# Binder variants against plasmid stabilization protein

The target is plasmid stabilization protein: MKRRHVVLSPEALADLRWIYDTIASAAGNATAMRYIERIEAHCRGLDHASERGTRRDDLRPGLRVIGFERRVTVTFTVESDQVVIFRVFYGGANWEDEL

The starting minibinder is: SKKMIEARLRIQKMILRHGMKYLDRKGNKEMYDYFKKLYGRVEENSPEISREIPAAFDEPKRSN

Co-folded model of the target and the binder:
């Protein structure tokens, strides 16, 4: 299997900061960080078998979407040598309106 | 508390590491060097965590 570099966009990093702040407010900083670390590990796992998830070219050309646990949606594109994580959504509903 | 401070430092370091990777692959040396400097400050001190890091991606310090 081909391996690719996983790169998080500035928008995805802002999403992760927002998710951290949201969970930290509700459940504390340690819980938030553990959750963020799981999301990051899932994103890094797209370095292999990268052409996963559902294609959503209707939202953005080349976009793929994959769920992580019941609350997280990871959106990404696959290039020849990298995967670009475009956005990371938390909460499970209406995320398409934010693209 | 010590655990709260540690978690806030960990999230900041993670964001900076990924930001540097993105900036390096884009060839944005000025912003890469800025993020590297912020990363060093997080390592050295400082209960202060910069909340401006995502905003800095698109605004180089010296607007060339």
């Amino acid at each position: 299997m081909k391996r690719r570099h996983v790169v998080l966009s500035p928008e995805a990093l802002a999403d992760l900061r927002w998710i951290y702040d949201t969970i930290a407010s509700a459940a504390g900083n340690a819980t938030a960080m553990r959750y963020i670390e799981r999301i990051e590990a899932h994103c890094r796992g797209l370095d292999h078998a990268s052409e996963r998830g559902t294609r959503r070219d209707d939202l953005r050309p080349g976009l793929r979407v994959i769920g992580f646990e019941r609350r997280v949606t990871v959106t990404f594109t696959v290039e020849s040598d990298q995967v670009v994580i475009f956005r990371v959504f938390y909460g499970g509903a209406n995320w398409e309106d934010e693209l | 508390s010590k655990k709260m401070i540690e978690a806030r430092l960990r999230i900041q370091k993670m964001i900076l590491r990924h930001g540097m990777k993105y900036l390096d692959r884009k060839g944005n040396k000025e912003m890469y060097d800025y993020f590297k400097k912020l990363y060093g400050r997080v390592e050295e001190n400082s209960p202060e965590i910069s909340r401006e890091i995502p905003a800095a991606f698109d605004e180089p310090k010296r607007s060339n």

All structures here are computed models of the complex, and all binding outcomes are predictions rather than measurements.

## Helix 1 along the target surface

The first trial makes M4Y in helix 1 of the starting design. Taken on its own, the edit is predicted to be binding-neutral. Methionine and tyrosine both rest against target N29, so the ring finds no new partner. A salt bridge appears between binder R8 and target D21 without evident benefit. The starting design remains the parent, the best design so far, on which the next edit is made.

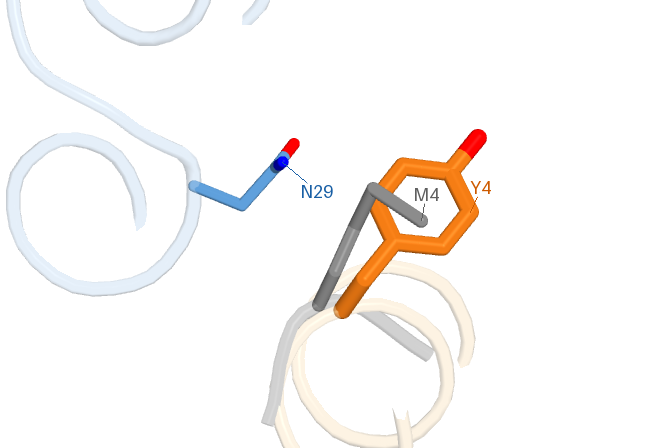
M4Y beside target N29, with the old side chain in gray, the new one in orange and the target in blue. Throughout, dashed lines are the polar contacts of just the one model drawn; a bond that most other predictions lack is treated as absent in the text.

Y22D, farther along helix 1, greatly weakens predicted binding. The parent's tyrosine lies across target V7, S9 and P10, whereas the variant cannot be placed reliably on the target. A short, charged side chain is probably a poor substitute for a ring covering this largely nonpolar patch. Y22 stays.

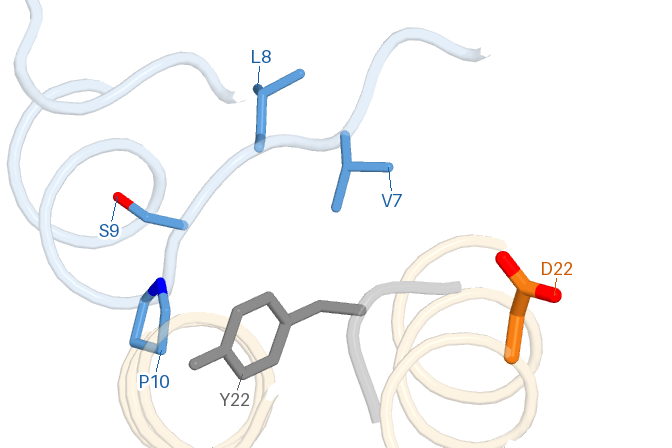
Y22D laid onto the parent's pose, with target V7, L8, S9 and P10.

For I11R, the predicted verdict is a large loss. Binder I11 sits among target Y20, M33 and I36, and with arginine there the model settles on no dependable binding arrangement. The likely cause is the cost of burying a charge among hydrophobic side chains. The edit is dropped.

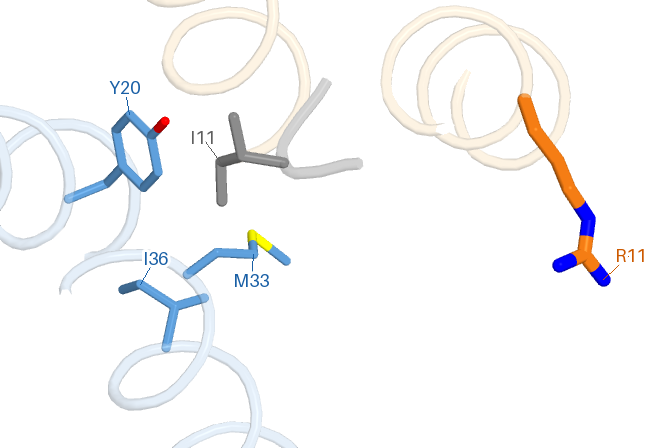
I11R laid onto the parent's pose, with target Y20, M33 and I36.

At the same position, I11F is expected to improve binding. Phenylalanine keeps the contacts with target Y20, M33 and I36 and also reaches L16 and R17, which suggests that it fills hydrophobic space isoleucine leaves open. A backbone hydrogen bond also forms between binder R8 and target Y20. I11F is carried forward into the parent.

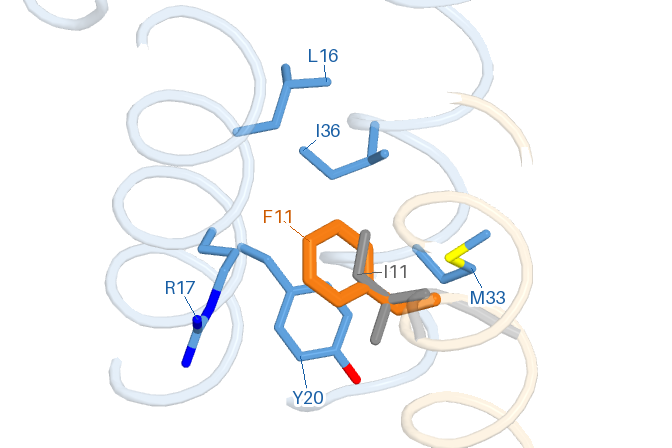
I11F among target L16, R17, Y20, M33 and I36.

## Helices 1 and 3 around target R17

Taken on its own, P54D in helix 3 appears to favor binding in the model. Proline has no consistent partner on the target, while aspartate forms a salt bridge with target R17. The surroundings shift too: binder D58 also pairs with that arginine, binder F57 leans against it, and binder M14 reaches target E37. In exchange, binder I15 leaves target L13, binder F57 leaves target P10, and a backbone hydrogen bond between binder S50 and target R17 disappears. Charge pairing plausibly explains the gain, though removing a proline from a helix may also help. P54D joins I11F in the parent.

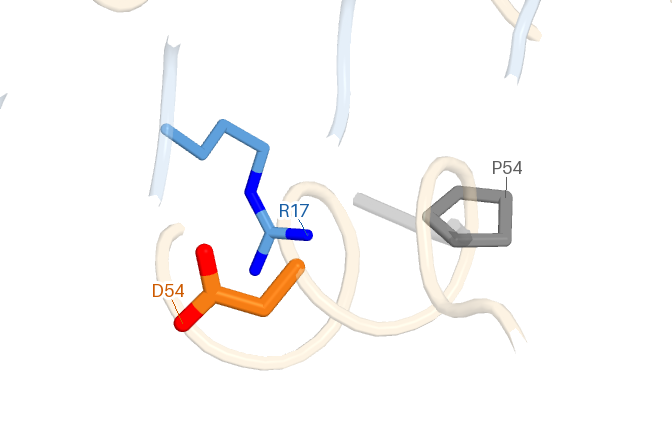
P54D beside target R17, with the old binder laid onto the new pose.

Back in helix 1, F11M leaves predicted binding essentially unchanged. Methionine touches target L16, R17, Y20, M33 and I36, just as phenylalanine does. The pocket therefore seems to reward nonpolar reach without requiring an aromatic ring. The parent keeps F11.

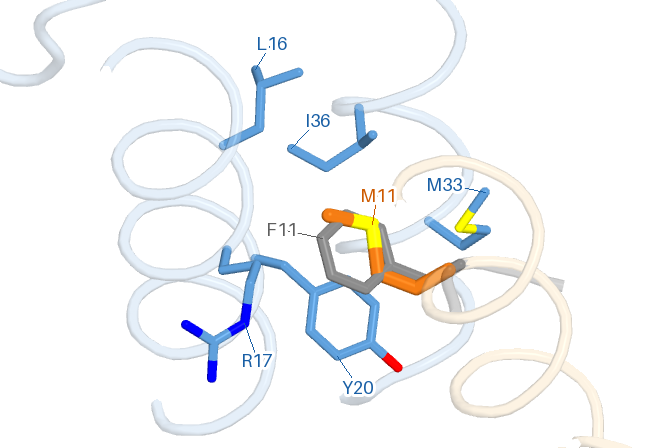
F11M among target L16, R17, Y20, M33 and I36.

## Polar positions on helix 1 and the tail

The trial of R10K returns a neutral prediction. Lysine reproduces both of arginine's roles, lying against target M33 and forming a salt bridge with target E37. Each offers a long aliphatic stem with a positive tip, which may be all this site asks for. R10 is retained.

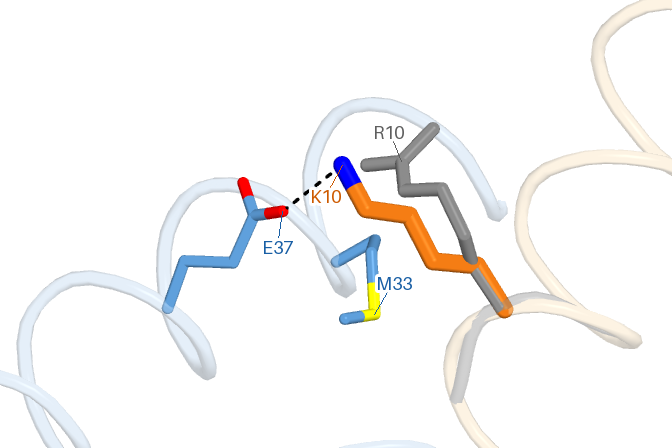
R10K with target M33 and E37.

K21Q is expected to leave binding about as it is. The parent's lysine donates a hydrogen bond to the backbone of target V6, while glutamine only grazes that residue. The bond apparently contributes little, perhaps because water can satisfy the same groups. The parent is unchanged.

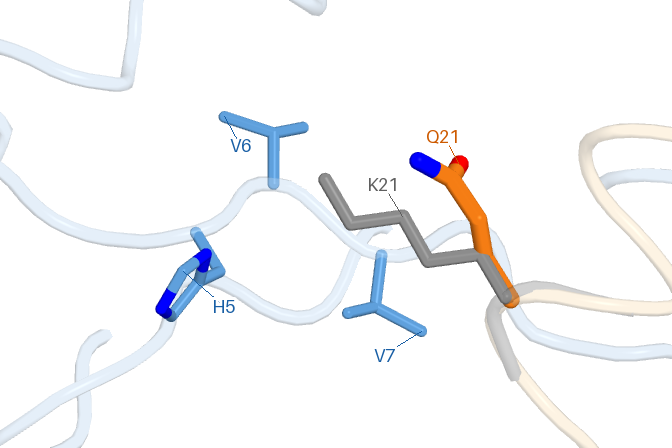
K21Q alongside target H5, V6 and V7.

By itself, N64Q at the binder's C-terminus is predicted to be binding-neutral. Neither amide holds a lasting contact with the target in this comparison, so an extra methylene on this loop residue has little to act on. N64 stays.

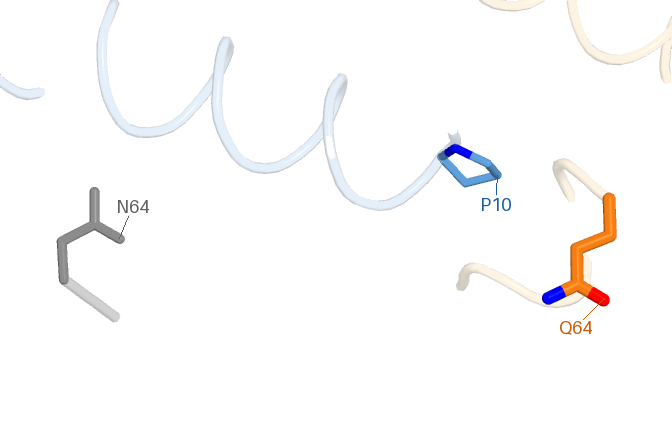
N64Q and target P10, with the old binder laid onto the new pose.

## Helix 1 against the target helix from N29 to E40

M14Y sharply weakens modelled binding to the target. The parent's methionine fits against target M33, I36, E37 and E40, and tyrosine keeps only M33 and E40. The disturbance extends to target R17, which loses its contacts with binder I15 and F57 and its salt bridge with binder D58. The rigid ring probably cannot follow the surface as flexible methionine does, and so shifts the binder. The edit is dropped.

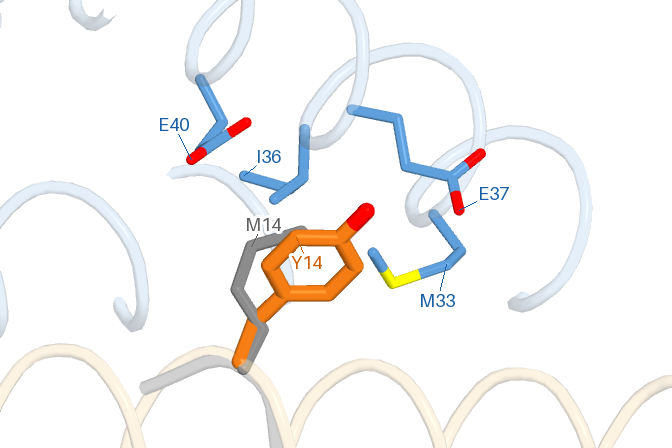
M14Y against target M33, I36, E37 and E40.

For R10Y, the computed verdict is a loss. Tyrosine still touches target M33 and E37, but it cannot make arginine's salt bridge to the glutamate. Binder F57 also loses touch with target R17. Since lysine is tolerated here and tyrosine is not, the positive charge looks like the useful feature. The parent keeps R10.

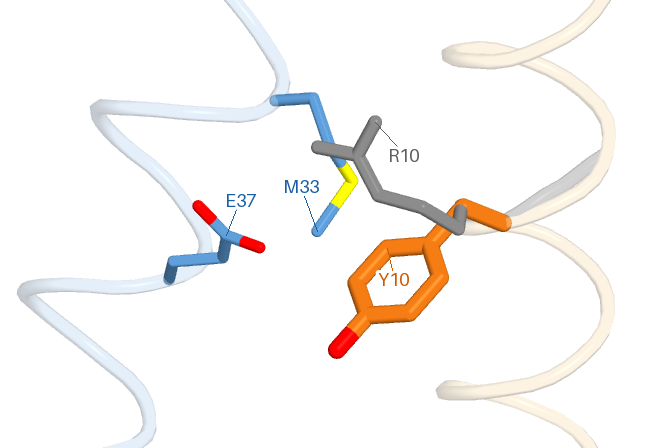
R10Y with target M33 and E37.

M4R is expected to make little difference to binding. Arginine rests on target N29, as methionine and tyrosine do. With aliphatic, aromatic and charged side chains faring alike, this end of helix 1 seems largely indifferent to chemistry. M4 stays.

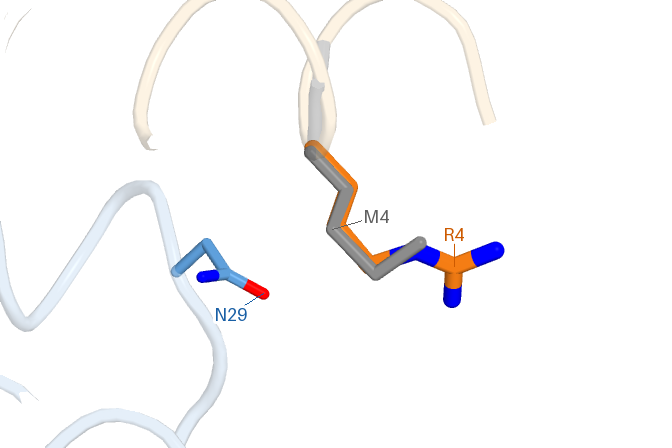
M4R beside target N29.

## Helices 3 and 1 around target P10 and L13

Taken on its own, P60L in helix 3 is predicted to favor binding. Proline makes no persistent contact with the target, whereas leucine settles against target P10. On helix 1, binder I15 gains contacts with target L13 and L16, while binder H18 loses its contact with L13. The benefit may come from added hydrophobic contact, from relieving proline's constraint on the backbone, or from both. P60L is carried forward with I11F and P54D.

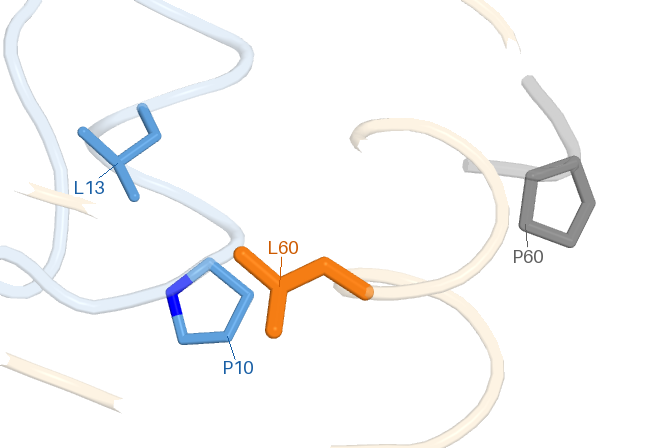
P60L near target P10 and L13, with the old binder laid onto the new pose.

At the neighboring position, K61M leaves computed binding about the same. Lysine touches target A14, and methionine spreads over target P10 and E11 as well. The wider footprint brings no clear advantage, possibly because these contacts are shallow. K61 is retained.

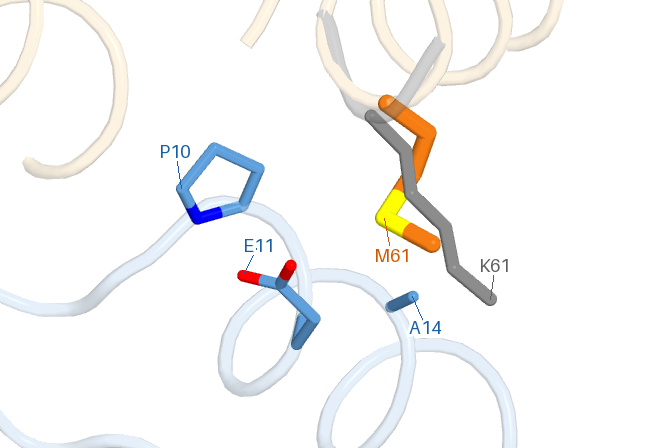
K61M with target P10, E11 and A14.

The prediction for L60V is neutral. Valine maintains leucine's contact with target P10, and binder K61 now touches that proline too. A smaller nonpolar side chain seems to suffice, so the advantage over proline at position 60 probably does not depend on leucine's exact shape. The parent keeps L60.

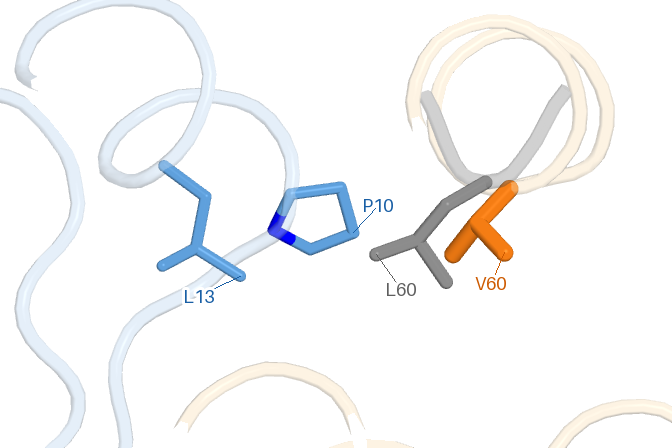
L60V near target P10 and L13.

H18E, in helix 1, is expected to leave binding roughly as it is. Histidine lies against target L8 and E40 and hydrogen-bonds to the latter. Glutamate gives up those interactions and puts a negative charge close to target E40. That would ordinarily be unfavorable, and the contacts do not explain why it is tolerated. H18 stays.

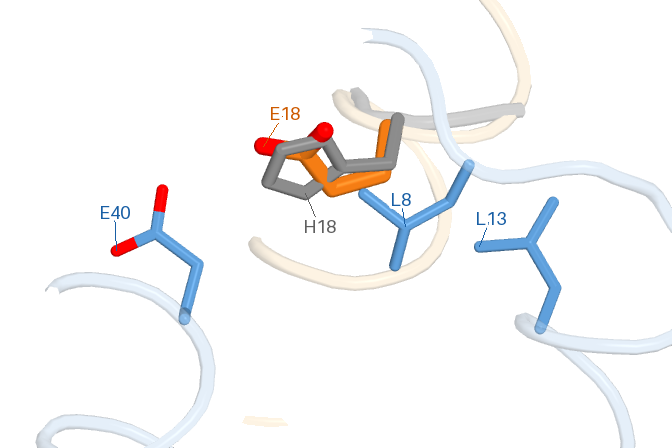
H18E with target L8, L13 and E40.

## The interface as a whole

The best design carries I11F, P54D and P60L, and its predicted binding is far better than that of the start.

Its sequence is: SKKMIEARLRFQKMILRHGMKYLDRKGNKEMYDYFKKLYGRVEENSPEISREIDAAFDELKRSN

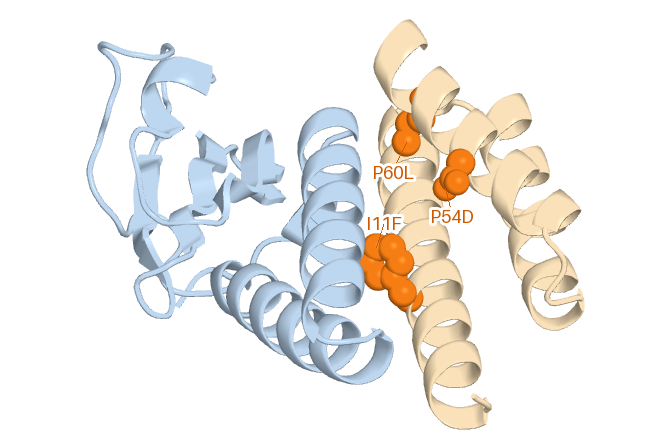
The final complex, with the target in pale blue, the binder in pale orange and the side chains changed by I11F, P54D and P60L as orange spheres.

The predictions favor a binder whose helix 1 lays nonpolar side chains across the target. Position 11 does best with phenylalanine or methionine, reaching into the pocket lined by target L16, R17, Y20, M33 and I36. Flexible methionine suits position 14, and tyrosine at position 22 covers target V7, S9 and P10. On helix 3, leucine or valine at position 60 adds further cover for target P10.

Around this core, the predictions favor complementary charges: arginine or lysine at position 10 for target E37, and aspartate at position 54, alongside binder D58, for target R17. Binder R25 pairs with target D81 and hydrogen-bonds to target Q82 in both the starting and final models, but no trial tests its importance. Binder positions 4, 18, 21, 61 and 64 tolerate the replacements tried.

The changes to avoid, by these predictions, are arginine in the hydrophobic pocket at position 11, aspartate in place of the ring at 22, a bulky tyrosine at 14 and, less severely, trading the positive charge at 10 for tyrosine.